The target was a phage tail assembly protein from Cyanobacteriota.

Target sequence: MDDSMGFAFVLPKGLVDEGGKVHREGVMRFATAKDEIIGDRHPNVFDYPDYRALVMLSRTIEQLGTLPSVTPEALENLFLVDLDYLLDLYNSINPAEAELVMLGE

Starting minibinder sequence: SEPESEEELSAIQAVLRFFHNNPSKRELLRRLAADGVSIREVVRFLLARREGDPEAEEFMRRYGLLPQ

Here is the predicted structure of the unmutated complex.
């Protein structure tokens, strides 16, 4: 696997799709300014701002197993341990305002 | 699959917010991971609890998701 394009990962438990297949291996890339804009403007985020986390994951996960596409709706099936893993990975790759906001964290 | 209702989106929001804001999150995650609990499962029980389902109430109590 060529890692010049992103960061390979393996989910602790794996995402179970509608056919019962488990998807564990994936690749996450850096978020771009375009991704941030799409996350902010997603229809569900206007009234439900915490949904932004699923949108950003769906944008930046380039591949997860053999899923034909990684959508926020698909990620709603995540086990909670896998969600925490992915959020931690995302934040380590894409730190926001780290010096001003994250003092002491 | 079908479009999400406002009730479903509100429940998903509550799960994500609780997850981010709970200082005992690591212990909760360990228990939920051991039992293989997904976002959709918690959402399903939140909605069922609103209808008075005693199984949903027991689920929430088991994982400490609701005040006593």
């Amino acid at each position: 696997m060529d890692d010049s394009m992103g960061f390979a990962f393996v989910l602790p438990k794996g995402l179970v799709d509608e056919g019962g297949k488990v998807h564990r291996e994936g690749v996450m890339r850096f978020a771009t300014a375009k991704d941030e804009i799409i996350g902010d403007r997603h229809p569900n985020v206007f009234d439900y701002p915490d949904y932004r986390a699923l949108v950003m994951l769906s944008r930046t996960i380039e591949q997860l197993g053999t899923l034909p596409s990684v959508t926020p709706e698909a990620l709603e099936n995540l086990f909670l341990v896998d969600l925490d893993y992915l959020l931690d990975l995302y934040n380590s790759i894409n730190p926001a305002e780290a010096e001003l906001v994250m003092l002491g964290e | 699959s079908e479009p999400e209702s406002e009730e479903e989106l509100s429940a998903i929001q509550a799960v994500l917010r609780f997850f981010h804001n709970n200082p005992s999150k690591r212990e909760l995650l360990r228990r939920l991971a051991a039992d293989g609990v997904s976002i959709r499962e918690v959402v399903r029980f939140l909605l069922a609890r609103r209808e008075g389902d005693p199984e949903a109430e027991e689920f929430m109590r088991r994982y400490g998701l609701l005040p006593q």

All structures and outcomes below were computed with a structural model, and none was verified by experiment.

## Mutant 1: Q13F

Q13, in the binder's first helix, lay against target Y48 and D50 and hydrogen-bonded to the backbone and side chain of D50. With phenylalanine in its place, predicted binding was greatly reduced, and the starting design was kept. The model could no longer place the binder reliably. Phenylalanine cannot make glutamine's hydrogen bonds, and its ring may have been too bulky for this polar site.

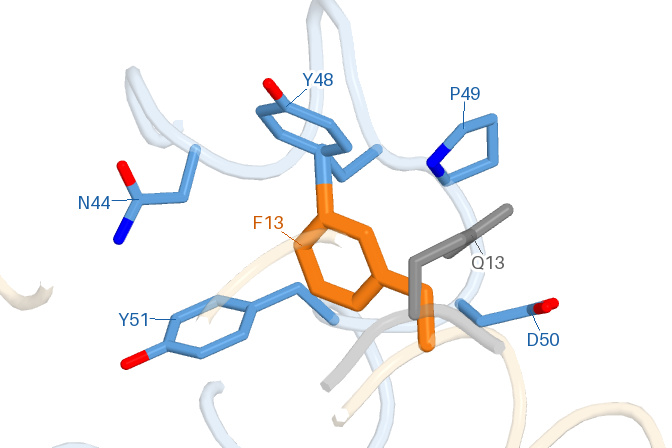
Q13F near target Y48, D50 and Y51, with the old side chain in gray, the new one in orange and target residues in blue. Each close-up shows one of several predicted models, with close polar atoms joined by dashes; a bond that most other predictions lack is treated as absent in the text.

## Mutant 2: L9A

Alanine replaced binder L9, which reached from helix 1 to target N44, Y48 and Y51. The mutant underperformed the starting design in silico and was dropped. A9 met only Y48. New contacts elsewhere, including a salt bridge from binder R26 to target D84, did not compensate, which suggested that leucine's coverage of the tyrosine patch mattered.

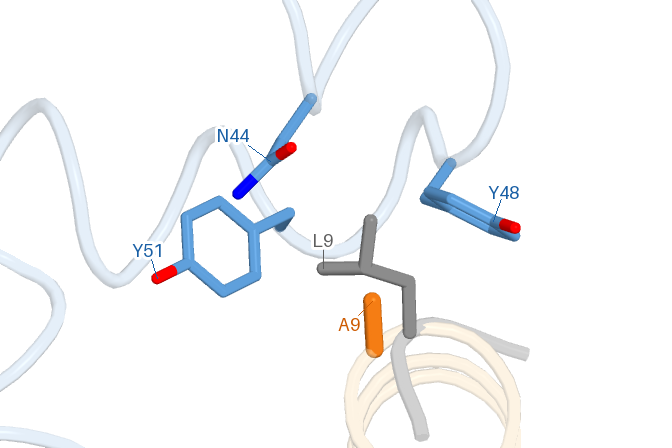
L9A beside target N44, Y48 and Y51.

## Mutant 3: I39P

Binder I39, in helix 3, rested on target E76 and L83 and made a backbone-to-backbone hydrogen bond with L78. Substituting proline sharply reduced predicted binding relative to the starting design, and no dependable complex emerged. Proline has no amide hydrogen to donate, so it probably broke the backbone pairing while also giving up isoleucine's packing.

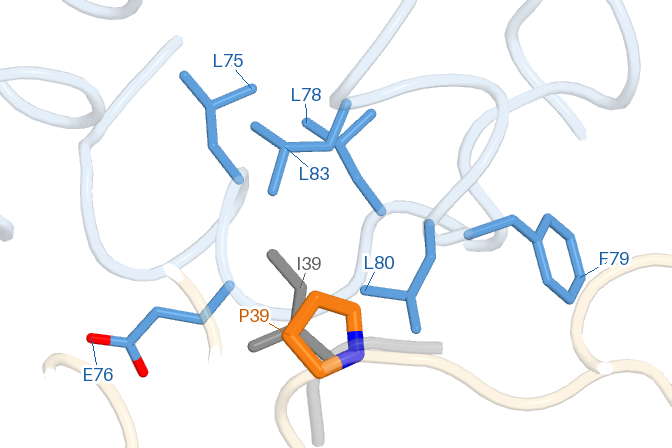
I39P among target E76, L78, L80 and L83.

## Mutant 4: L32M

L32, a binder loop residue in contact with target L80, became methionine. Predicted binding was essentially unchanged, so the starting design stayed. M32 still touched L80, as might be expected of a similar nonpolar side chain. Elsewhere, binder L16 gained contact with target L83, and binder Q13 lost its hydrogen bond to the side chain of target D50, hinting that this bond was dispensable.

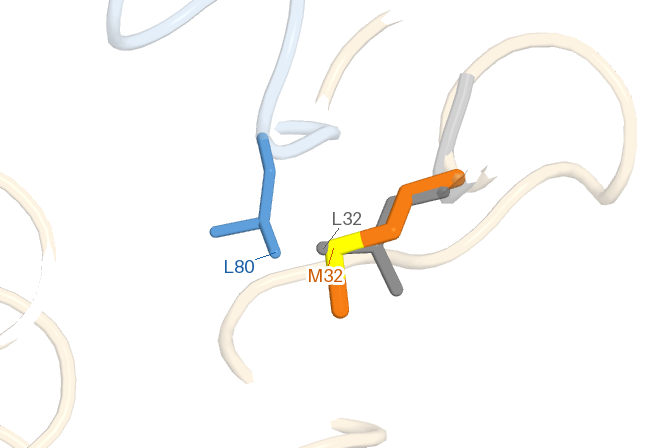
L32M next to target L80.

## Mutant 5: I39Y

Tyrosine was tried at binder I39, the helix 3 residue that touched target E76 and L83 and paired with the L78 backbone. This mutant fell far below the starting design in silico, and its placement on the target was uncertain. Unlike proline, tyrosine retains the amide hydrogen, so the side chain itself seemed to matter. The large ring probably did not fit the space that isoleucine filled.

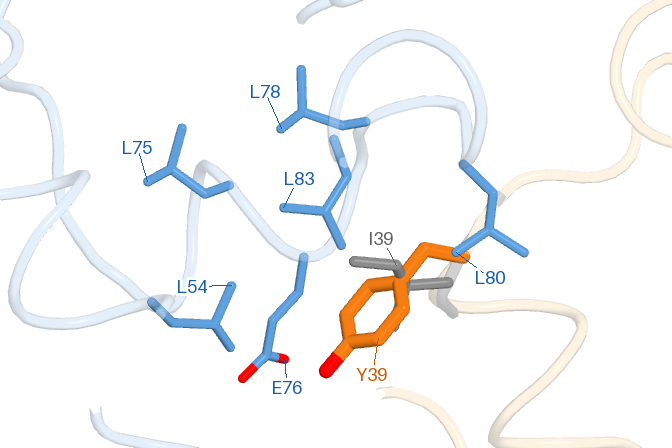
I39Y with target L54, E76, L78 and L83.

## Mutant 6: L9G

Glycine removed the side chain of binder L9, which had lain against target N44, Y48 and Y51. Predicted binding was reduced, and the starting design was retained. G9 only grazed Y48. Binder E4 and E6 no longer sat close to acidic target residues, but any relief was insufficient. As with alanine, lost packing was the likely cause, and glycine may also have loosened helix 1.

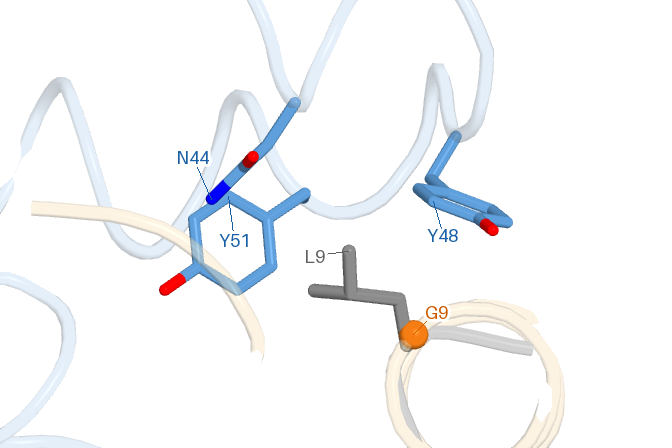
L9G beside target N44, Y48 and Y51.

## Mutant 7: L29V

In helix 2, binder L29 touched target L80 and D84 and was shortened to valine. The mutant performed about as well as the starting design in silico and was not adopted. V29 kept the D84 contact and traded L80 for V81, while binder L16 reached target L83. One nonpolar contact apparently stood in for another.

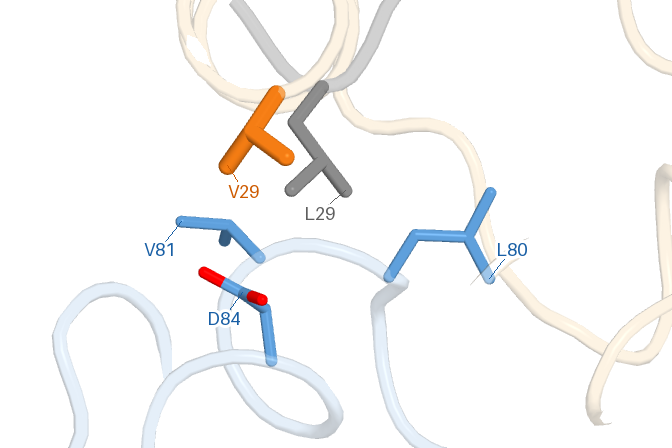
L29V near target L80, V81 and D84.

## Mutant 8: F19K

Lysine replaced binder F19, a helix 1 residue lying against target L80 and D84. The substitution reduced predicted binding compared with the starting design. K19 touched target L83 instead and formed no salt bridge with D84. The backbone hydrogen bond between binder V37 and target L80 also disappeared. The ring had probably covered L80, and steadied the nearby loop, better than a flexible, charged chain could.

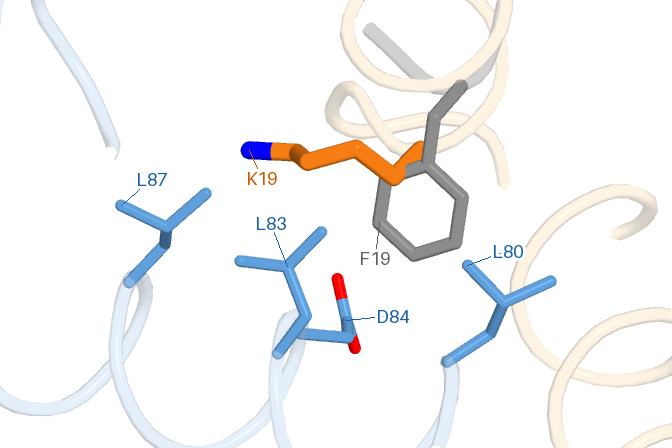
F19K with target L80, L83, D84 and L87.

## Mutant 9: S10Y

Binder S10, in helix 1, made only glancing contact with target Y48 and was changed to tyrosine. Predicted binding stayed level with the starting design, and serine was kept. Y10 settled against Y48, and binder L16 and V37 gained contacts with target L83 and L80, respectively. The contacts did not explain why this extra packing brought no benefit.

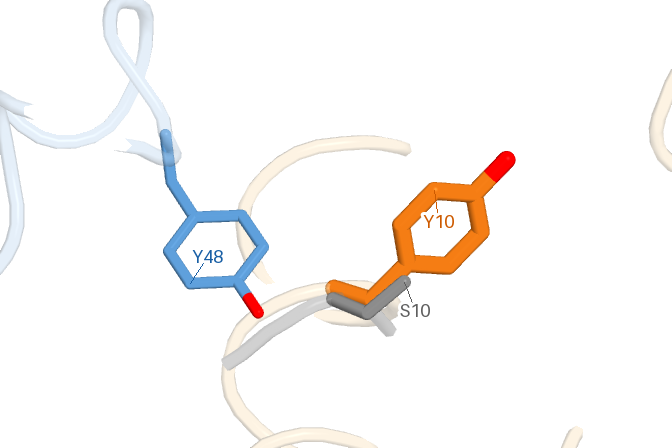
S10Y next to target Y48.

## Mutant 10: L32G

Binder L32, the loop residue touching target L80, was cut back to glycine. The mutant outperformed the starting design in silico and became the best design so far, so L32G was carried forward.

G32 had no consistent contact with the target, but the contacts of helix 2 changed. Binder R26 and R30 formed salt bridges with target D84, and R26 also hydrogen-bonded to its backbone. Binder K25 and L29 let go of D84, and binder A33 left target V81. Since methionine had changed little here, glycine's small size or backbone freedom may have let the helix shift and present its arginines to the aspartate.

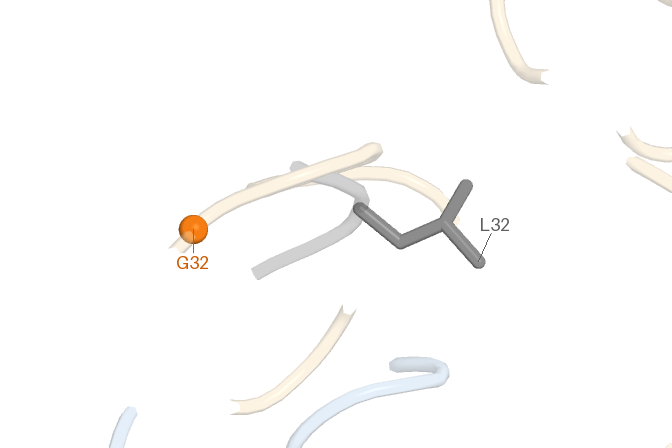
L32G, with the old binder laid onto the new pose and no target residue close enough to be drawn.

## Mutant 11: R17Y

In the L32G design, R17 of helix 1 lay against target D50 and formed a salt bridge with it. Changing it to tyrosine left predicted binding about the same, and the substitution was set aside. Y17 maintained contact with D50 without the charge pair. That salt bridge seemed to contribute little, perhaps because it was exposed to water.

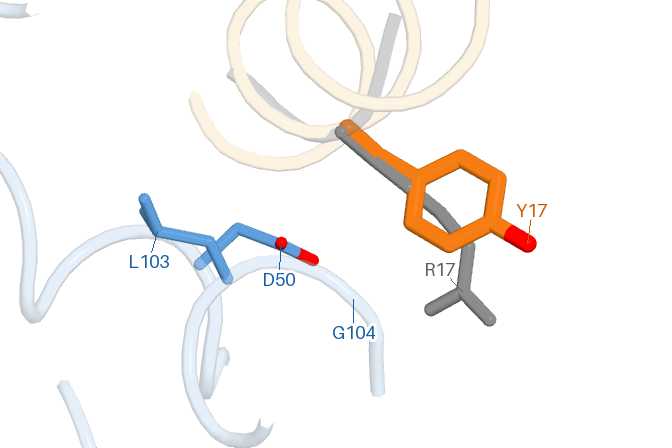
R17Y near target D50, L103 and G104.

## Mutant 12: V15N

Asparagine was substituted for binder V15, a helix 1 residue that just brushed target L80. The mutant heavily underperformed the best design so far in silico, and the model found no trustworthy binding arrangement. So slight a contact did not explain the loss. Valine may have supported the binder's own core, where a polar residue with a low preference for helices would be disruptive.

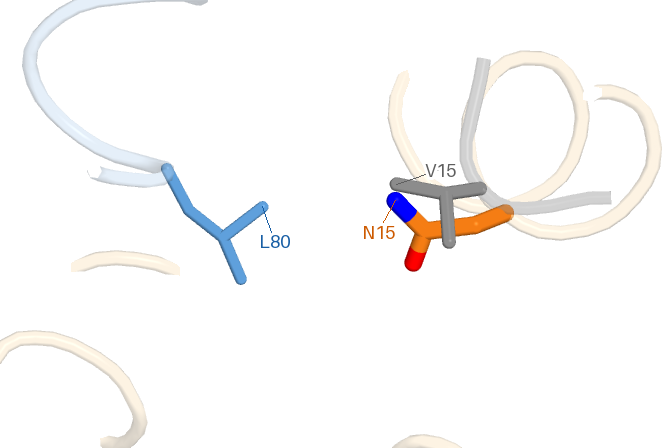
V15N next to target L80.

## Mutant 13: R40Y

Binder R40, in helix 3, touched target E76 and N77, holding E76 through a salt bridge and a backbone-to-backbone hydrogen bond. With tyrosine there, predicted binding was reduced against the best design so far. Y40 only skimmed E76 and N77, without the salt bridge or the backbone bond, and binder E6 lost its side-chain contacts with target Y48. Losing the hold on E76 may have shifted the binder more widely.

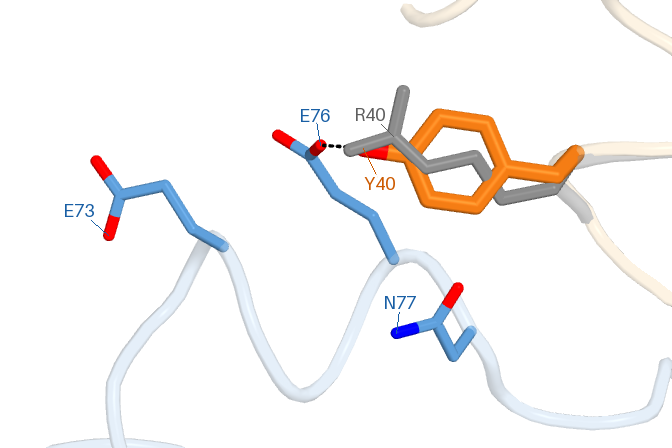
R40Y with target E73, E76 and N77.

## Mutant 14: R40K

The same binder R40, bonded to target E76 and touching N77, was next changed to lysine. In silico the mutant roughly matched the best design so far, and arginine stayed. K40 preserved the salt bridge, the backbone bond and the packing, while binder E4 came into contact with target E76. Set beside the tyrosine result, this suggested that the position needed a long, positively charged side chain, and that either basic residue would serve.

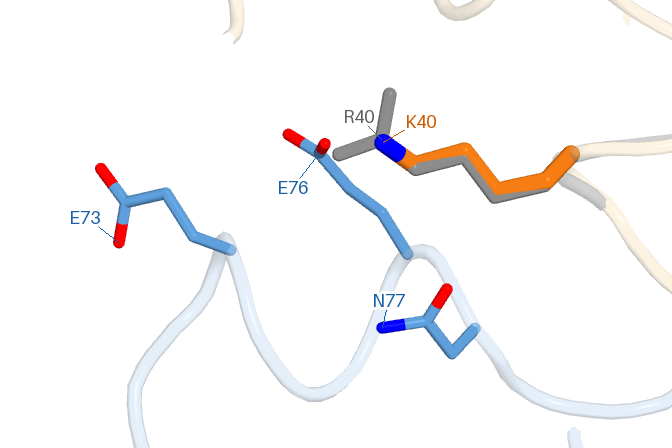
R40K with target E73, E76 and N77.

## Mutant 15: L16K

Lysine took the place of binder L16, which extended from helix 1 to target D50, L54 and L83. Predicted binding dropped far below that of the best design so far. The modelled complex was too uncertain for new contacts to be assigned. Burying a charge against the target leucines probably cost more than any attraction to D50 could repay.

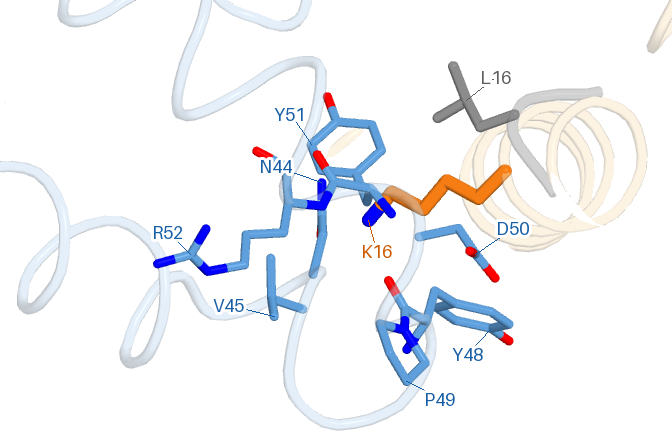
L16K, laid onto the earlier design's pose, with target Y48, D50, Y51 and R52.

## Mutant 16: V37L

Binder loop residue V37, which leaned on target L80 and shared a backbone hydrogen bond with it, was enlarged to leucine. There was no appreciable change in predicted binding, so valine was retained. L37 kept the same interactions, consistent with a backbone bond that tolerated a similar side chain. The salt bridge to target D84 passed from binder R26 and R30 back to K25, which cast doubt on the arginine contacts as the whole explanation for L32G.

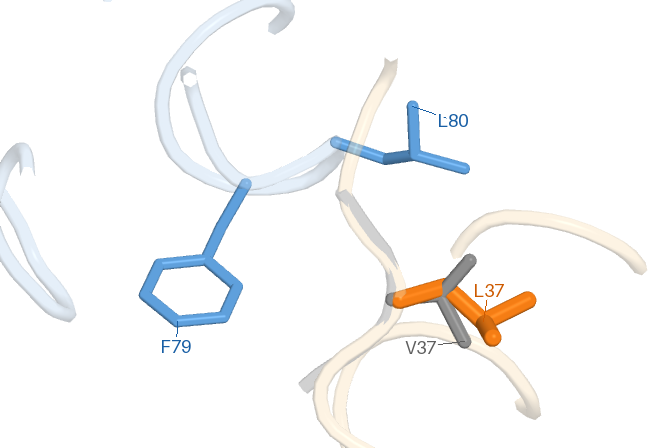
V37L beside target F79 and L80.

## Mutant 17: E4P

E4, in the binder's N-terminal loop, sat close to the like-charged target E76 and was replaced by proline. Predicted binding improved, and the design carrying E4P and L32G became the best so far. P4 rested against E76, and binder I39 added side-chain contact with target L78. Removing the repulsion between glutamates was a likely reason, although proline's packing or rigidity may also have helped.

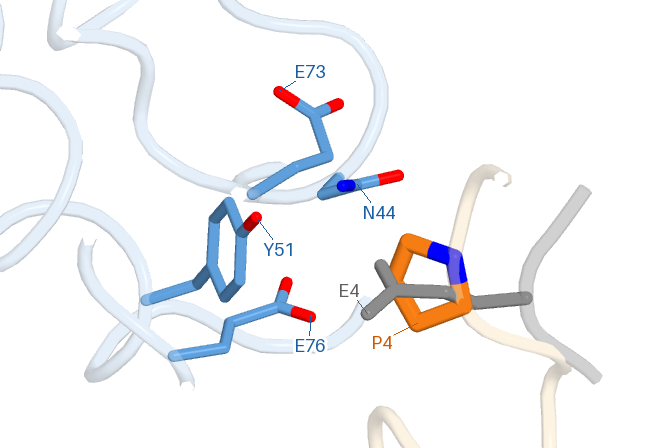
E4P near target N44, Y51, E73 and E76.

## Mutant 18: H20R

Binder H20, in helix 1, touched target L103 and was changed to arginine. This mutant outperformed the best design so far in silico, and H20R was kept. R20 gave up L103 for a salt bridge with target D50. Arginine is longer than histidine and more reliably charged, which probably suited the aspartate. Binder R17 still touched D50 but no longer formed a salt bridge, so position 20 may have offered the better approach.

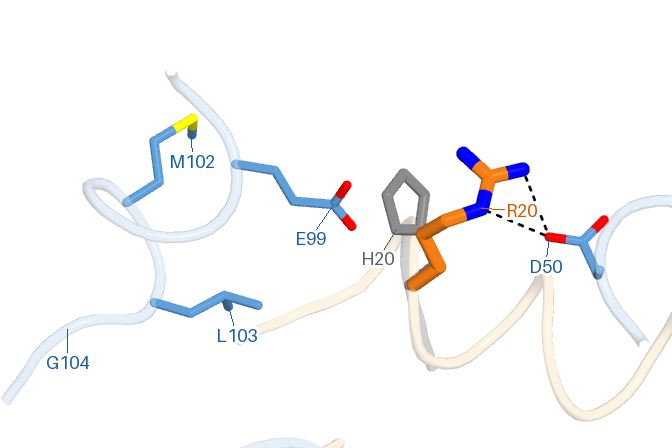
H20R with target D50, E99, M102 and L103.

## Final design

The best design overall carried E4P, H20R and L32G. It outperformed the starting design in silico by a wide margin, and its interface was predicted with confidence.

Final sequence: SEPPSEEELSAIQAVLRFFRNNPSKRELLRRGAADGVSIREVVRFLLARREGDPEAEEFMRRYGLLPQ

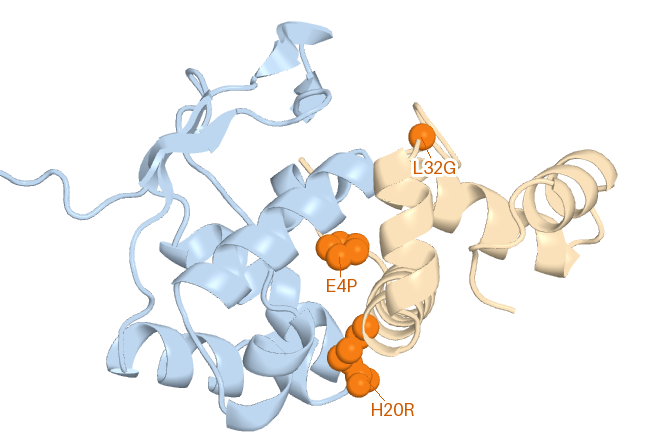
The final complex, with the target in pale blue, the binder in pale orange and the substitutions E4P, H20R and L32G as orange spheres.

## What this target wanted from a binder

The predictions favored well-fitted nonpolar side chains at the heart of the interface: binder L9 on target Y48 and Y51, binder L16 on target L54 and L83, binder F19 on target L80, and binder I39 on target L78 and L83. Backbone hydrogen bonds from binder positions 37, 39 and 40 to target L80, L78 and E76 appeared to hold this arrangement in register.

Around that center, the predictions favored polar or positive partners for the target's acidic residues. On the binder, this meant glutamine at 13 and arginine at 20 for target D50, and arginine or lysine at 40 and an uncharged proline at 4 for target E76. Basic residues in helix 2 paired with target D84. Glycine was preferred at binder position 32 despite making no lasting contact, while positions 10, 17, 29 and 37 tolerated the substitutions tried.

The changes to avoid in the binder, on these predictions, were shrinking L9, putting lysine at 16 or 19, placing an aromatic ring at 13, 39 or 40, and introducing proline at 39. The model also strongly preferred nonpolar valine to asparagine at 15, although that position hardly reached the target.